# Minibinder substitutions against a Sphingomonas lysozyme

The target is a lysozyme from Sphingomonas, possibly one domain of the full protein. The binder is a helical minibinder of 75 residues.

Target sequence: MKRGELSPAQARAAAAGGAMSLALAAAMAISAVWEGNSLTPYHDPIGVWTVCRGETHVPMRPYTEAECDAIDRRRMTLRLQEVRELNPGIVADPLQWAAHASLANNVGRANYARSSTLRLYKQGRKREACDAIRSWRLAGGKVWQGLVLRRTGDAARLGEIELCKKGLAA

Starting binder: MELTDSDFANDDDPEVQQARRMARQLERVKRENGKSPAGKRLIRLLIKFYKKEARKLKDKPRKRRYFLRKLKELE

Structure prediction before any mutation:
């Protein structure tokens, strides 16, 4: 039916909305694996009060599952928006977008902005951009195995590179 | 006896709640993005890992069977 047919601009906006929805779901799937999900505040390994999925800038109190989900959704929406600002073309590749946002969430906007992942993507070298995520494995100048696993995944846990590569054309 | 989702709503077992959370997340992805090629790829990828999470319920075979059935329905 043509009734309610979208204009080209409306169709582009709807497609972008669908891409955002998918990217967000994928990014939250990664966050759920690697950021934990604690409904009550706890001290992380360096003593910082933390709750939900690695939140440190929200009130430290018990949360419901729905509240933690909403907080994570807001954070990951912001990360996706940041990646899109730096790379508008990423909306065409929602699973890669999610992997880029997960990286940015973990290493910070400034580090993502100067990353080989962003540069290689903009050059159209999308598989290499996914592989470059692997380089973000240092904490305090030393390789940290938890960061290595977050990038690559393991037998039980989805990693950022695997998600990124699932978003590549065959 | 056949379990339903309401049988788990107040289950304090963290592994059961994690499995339930994963199933609900997958339902959302399928509902919102299940027809797109990228959405189908994400669903298949997530099912792979969620099956492994359901395996953690090895001492609760009826609950494990429930979650594996849910994953199959969403495939």

The site comprises helical target residues within G18–A32, E65–R73 and E162–K166, together with loop residues N37, R53 and D154–L158. Binder helices 2 and 3 face it.

All structures and outcomes here are computed predictions, and none has been checked by experiment. Each trial makes substitutions in the incumbent, the best design so far, and is compared with it.

## R28K, E32V

R28K with E32V is predicted to impair binding severely. In the starting binder, R28 lies near the like-charged target R73, and E32 hydrogen-bonds to target S21. Valine cannot make that bond, but the variant has no reliable pose, so the cause stays uncertain.

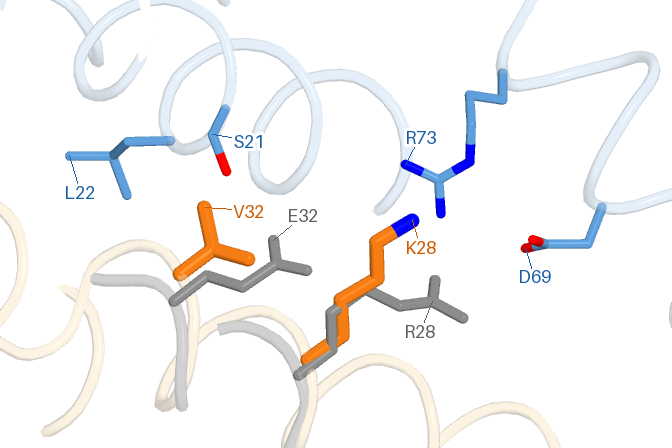
R28K and E32V, overlaid on the earlier pose near target S21 and R73, with old side chains gray, new ones orange and target residues blue. In every panel, a dashed line is a polar contact in that particular model; the description keeps to bonds found in a majority of the models.

## R21K, R41K, L45K

The variant with R21K, R41K and L45K is far inferior by the score, and it cannot be placed with confidence. Beforehand, binder R21 forms a salt bridge with target E65, R41 hydrogen-bonds to the backbone of target K166, and L45 rests against target L158, E162, L163 and K166. Putting a charge beside those leucines is a plausible cost.

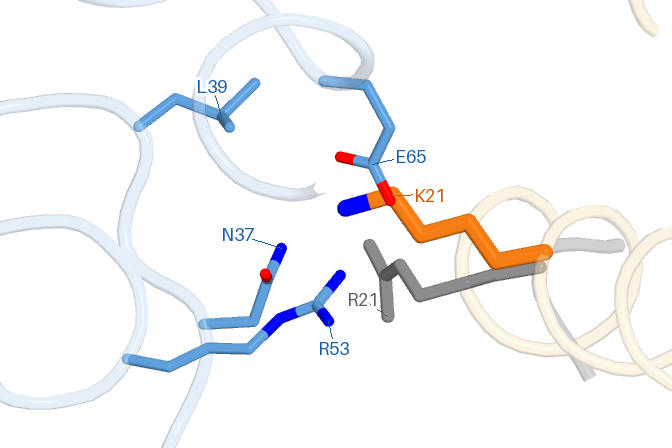
R21K, overlaid on the earlier pose near target N37, R53 and E65.

## R41G, F49Y

Together, R41G and F49Y are predicted to improve binding. Binder Y49 keeps the phenylalanine's packing against target A156, R157, L158 and E162, and adds a hydrogen bond to E162. G41 gives up the arginine's bond to target K166. The new hydroxyl may explain the gain, though neither substitution is tested alone. Both carry forward.

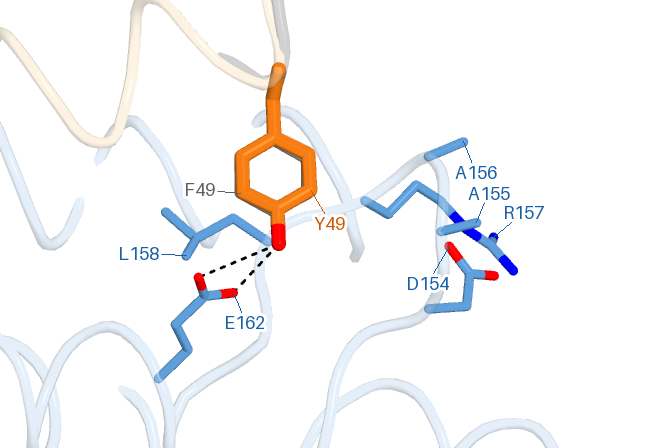
F49Y beside target D154–L158 and E162.

## R21F, N33A, S36Q, A38G

Combining R21F, N33A, S36Q and A38G gives a design superior by the score. Binder R21 pairs with target E65 but also sits near the positive target R53. F21 removes that repulsion and packs against target A32, N37, R53 and E65, while binder R24 takes up a salt bridge with E65.

Binder A33 loses the hydrogen bond to target S21 but stays against target L22. In the binder loop, Q36 reaches target G18 and G38 only grazes the surface. Binder Q25 also gains a hydrogen bond to target D69. The credit cannot be divided, and all four substitutions join the incumbent.

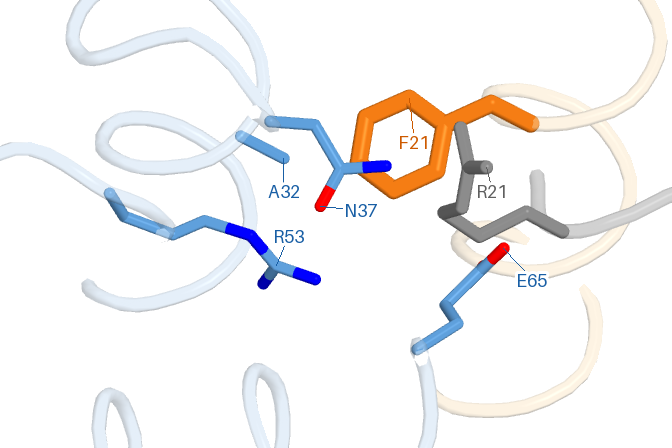
R21F among target A32, N37, R53 and E65.

## Q36T, Y49I

Predicted binding is greatly impaired by Q36T with Y49I. The shorter binder T36 no longer reaches target G18. I49 still lies on target A156–L158 but loses target A155 and E162, and the salt bridge from binder K48 to E162 disappears. Weaker anchoring at E162 may contribute.

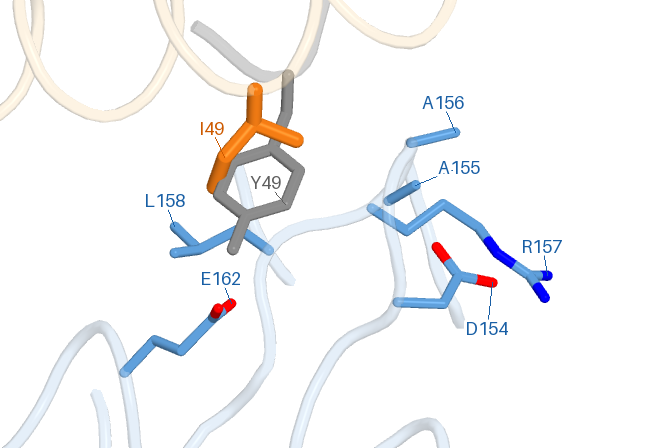
Y49I beside target D154–L158 and E162.

## F21H, R28K, L46F, K56D

With F21H, R28K, L46F and K56D, the design is much inferior by the score. Binder H21 loses target E65 but hydrogen-bonds to target R53. K28 trades packing on target M28 for a salt bridge with target D69, F46 adds target L158 to its contact with A29, and position 56 remains peripheral. These mostly reasonable contacts do not explain the drop.

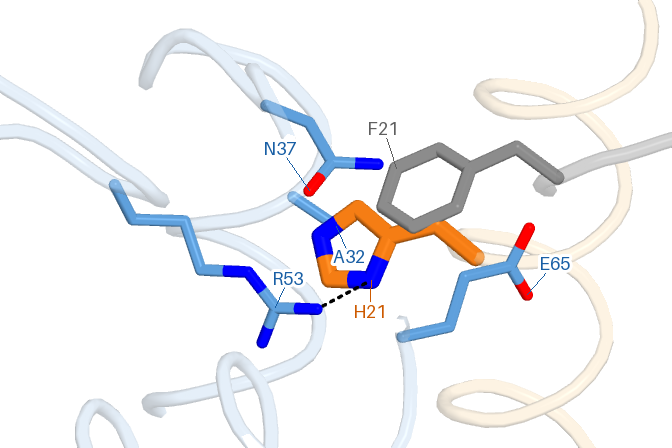
F21H among target A32, N37, R53 and E65.

## D7E, A23V, E53H

D7E, A23V and E53H yield a predicted improvement in binding. None of the new side chains touches the target consistently, and the old E53 only brushes target A156. Binder R28 no longer sits close to target R73, but the contacts offer no clear explanation. This variant becomes the incumbent.

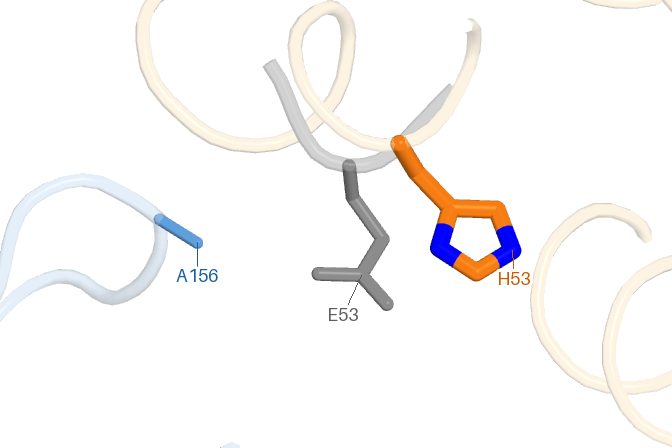
E53H near target A156.

## R28Q, E32K, L45Y, Y49L

The set R28Q, E32K, L45Y and Y49L is inferior by the score, by a wide margin, and yields no dependable pose. In the incumbent, binder R28 lies on target M28, E32 pairs with target R73, and L45 and Y49 cover target L158 and E162. Reversing the charge at 32 and removing the hydroxyl at 49 are both possible causes.

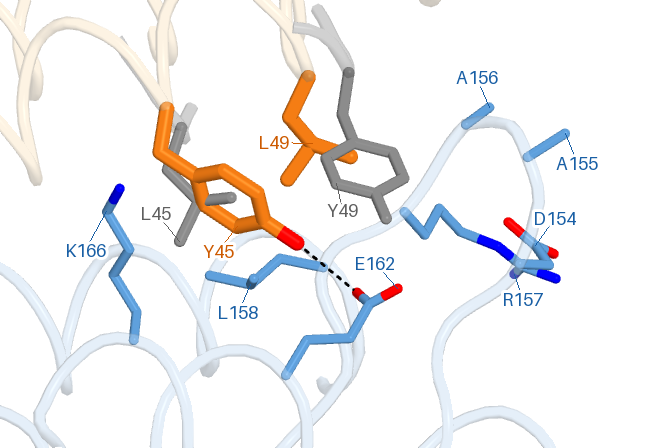
Y49L and L45Y beside target D154–L158, E162 and K166.

## V29Y, Q36L, G41R, L45H

V29Y, Q36L, G41R and L45H are predicted to impair binding heavily. Binder Y29 extends from target A25 to M28 and A29, L36 keeps target G18, and R41 hardly meets target K166. H45 hydrogen-bonds to target E162, while binder K48 loses its salt bridge there. A polar ring may suit the leucine's place poorly, or the tyrosine may crowd the helices.

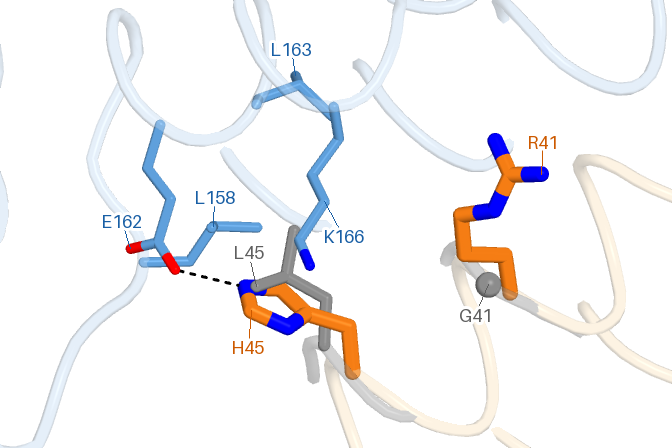
L45H and G41R near target L158, E162, L163 and K166.

## L46F, K48N, Y49H

L46F, K48N and Y49H leave the score essentially unchanged, so the incumbent stays. Binder N48 drops the salt bridge with target E162. H49, however, keeps a hydrogen bond to E162 and adds bonds to the backbone of target D154 and A155. F46 spreads from target A29 to V33 and L158. Gains and losses may cancel, and histidine appears a workable alternative to tyrosine.

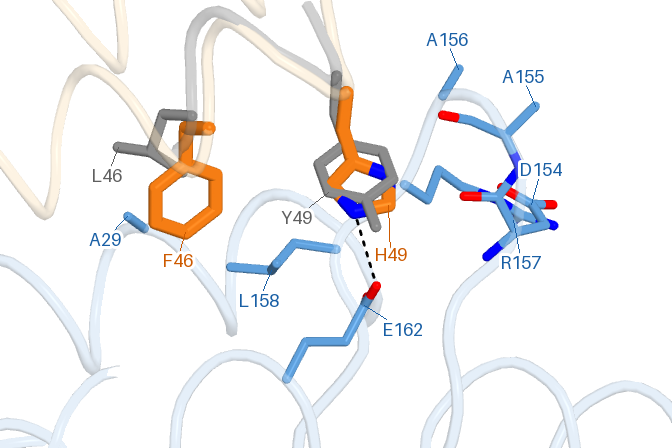
Y49H and L46F beside target A29, D154–L158 and E162.

## F21R, E32K, A33Y

A large impairment of binding is predicted for F21R, E32K and A33Y. Binder R21 abandons the phenylalanine's packing on target A32, N37 and R53, and K32 loses the salt bridge with target R73. Y33 gains packing and a backbone hydrogen bond at target S21, apparently without compensating. Both new positive charges replace residues that meet target arginines, which may be the problem.

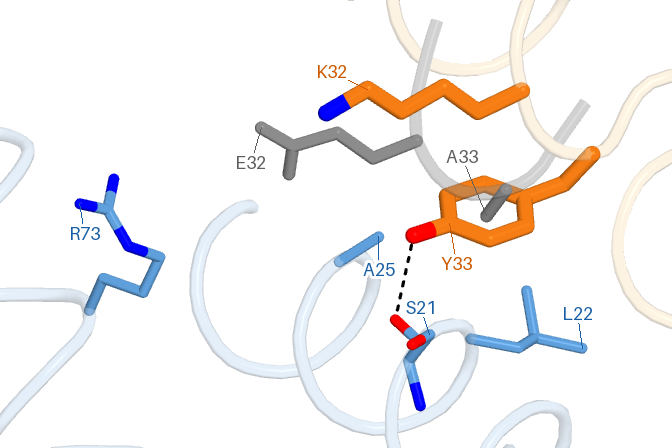
A33Y and E32K near target S21, L22, A25 and R73.

## R28N, P37W

By the score, R28N with P37W is far inferior. Binder N28 loses the arginine's packing on target M28, and W37 finds no lasting contact. Binder Q25 also loses target D69, and binder L42 loses target L22. Asparagine may be too short, or removing proline may disturb the binder loop.

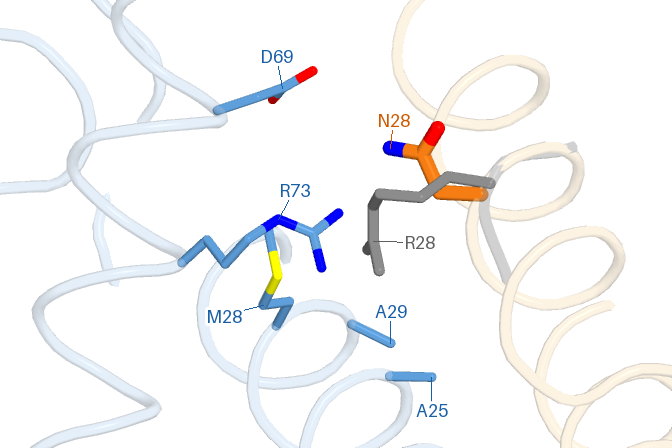
R28N near target M28, D69 and R73.

## F21N, L42F, K52E

F21N, L42F and K52E make no appreciable difference to predicted binding and are not kept. Binder N21 replaces ring packing with hydrogen bonds to target N37 and the backbone of target A32. F42 extends beyond target L22 and A26 to A29, L95 and L163. E52 packs on target A155 and A156 but loses the lysine's backbone bond. The broader coverage brings no net gain.

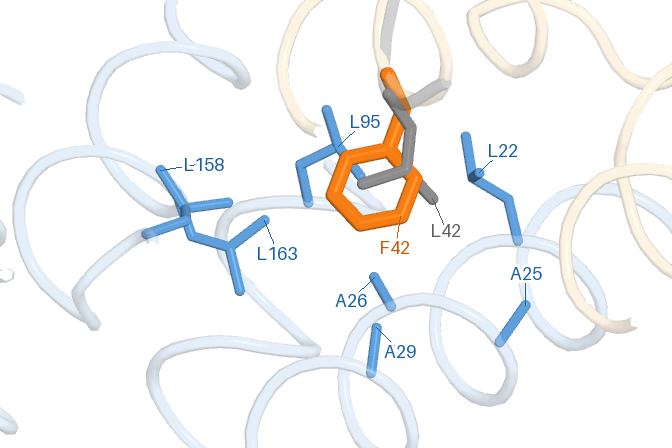
L42F among target L22, A26, A29, L95 and L163.

## L42M, Y49V

The pair L42M and Y49V is inferior by the score. Binder M42 adds contact with target L95 and L163, but V49 loses target A155 and E162, and the polar bonds from binder K48 and K52 go too. The resemblance to Y49I suggests that aliphatic side chains at 49 leave E162 poorly engaged.

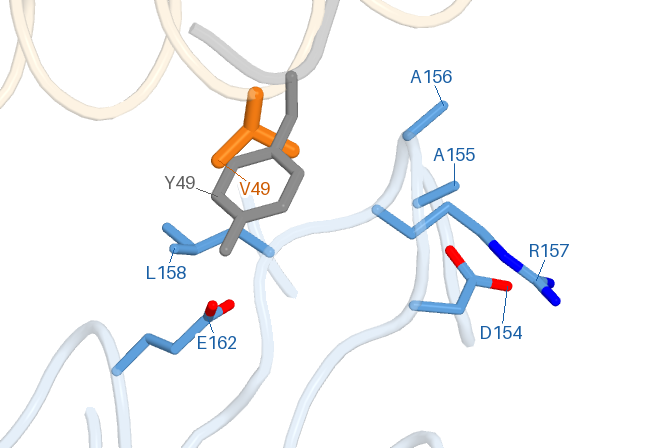
Y49V beside target D154–L158 and E162.

## F21N, R28K

With F21N and R28K, the design is about level with the incumbent by the score and does not replace it. Binder N21 again bonds to the backbone of target A32. K28 leaves target M28 and pairs with D69, though it approaches target R53. Lysine thus seems tolerable here, which casts suspicion on its partner substitutions in the earlier trials, notably E32V.

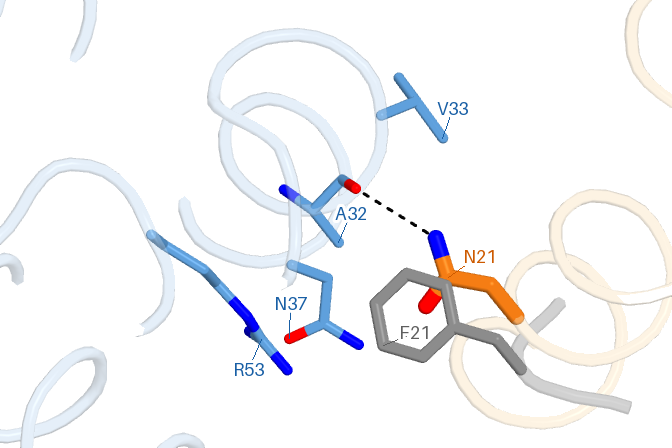
F21N near target A32, V33, N37 and R53.

## The final design

The overall best carries D7E, R21F, A23V, N33A, S36Q, A38G, R41G, F49Y and E53H. It is far superior to the start by the score, and its interface is predicted with confidence.

Final binder: MELTDSEFANDDDPEVQQARFMVRQLERVKREAGKQPGGKGLIRLLIKYYKKHARKLKDKPRKRRYFLRKLKELE

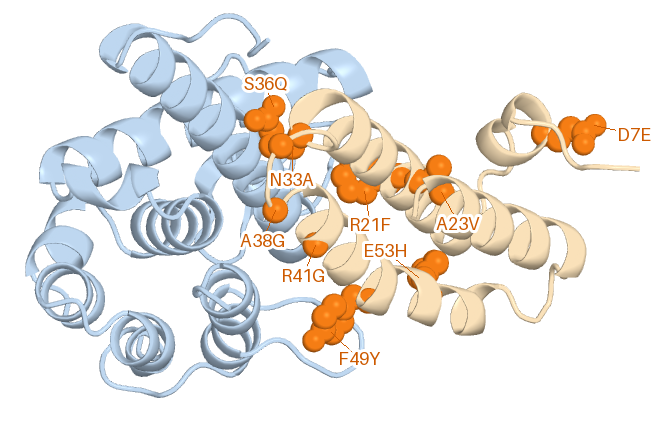
The final complex, with the target pale blue, the binder pale orange and side chains that differ from the start as orange spheres.

## What the predictions favor

On binder helix 3, the predictions favor a ring at 49 that lies on target A156–L158 and hydrogen-bonds to E162: tyrosine, or possibly histidine. They also favor leucine at 45 against target L158, and hydrophobic side chains at 42 and 46 over target L22, A26 and A29. Binder K48 and K52 add polar bonds that appear replaceable.

On helix 2, they favor an uncharged residue at 21 near target R53, with phenylalanine and asparagine faring alike. Position 28 suits a long basic side chain, and 32 suits glutamate opposite target R73. Binder R20 and R24 pair with target E65, and Q25 bonds to target D69.

The changes to avoid are aliphatic residues at 49, polar or aromatic replacements at 45, loss of the acid at 32, and positive charge at 21. Every trial combines substitutions, so these preferences are inferences from recurring patterns.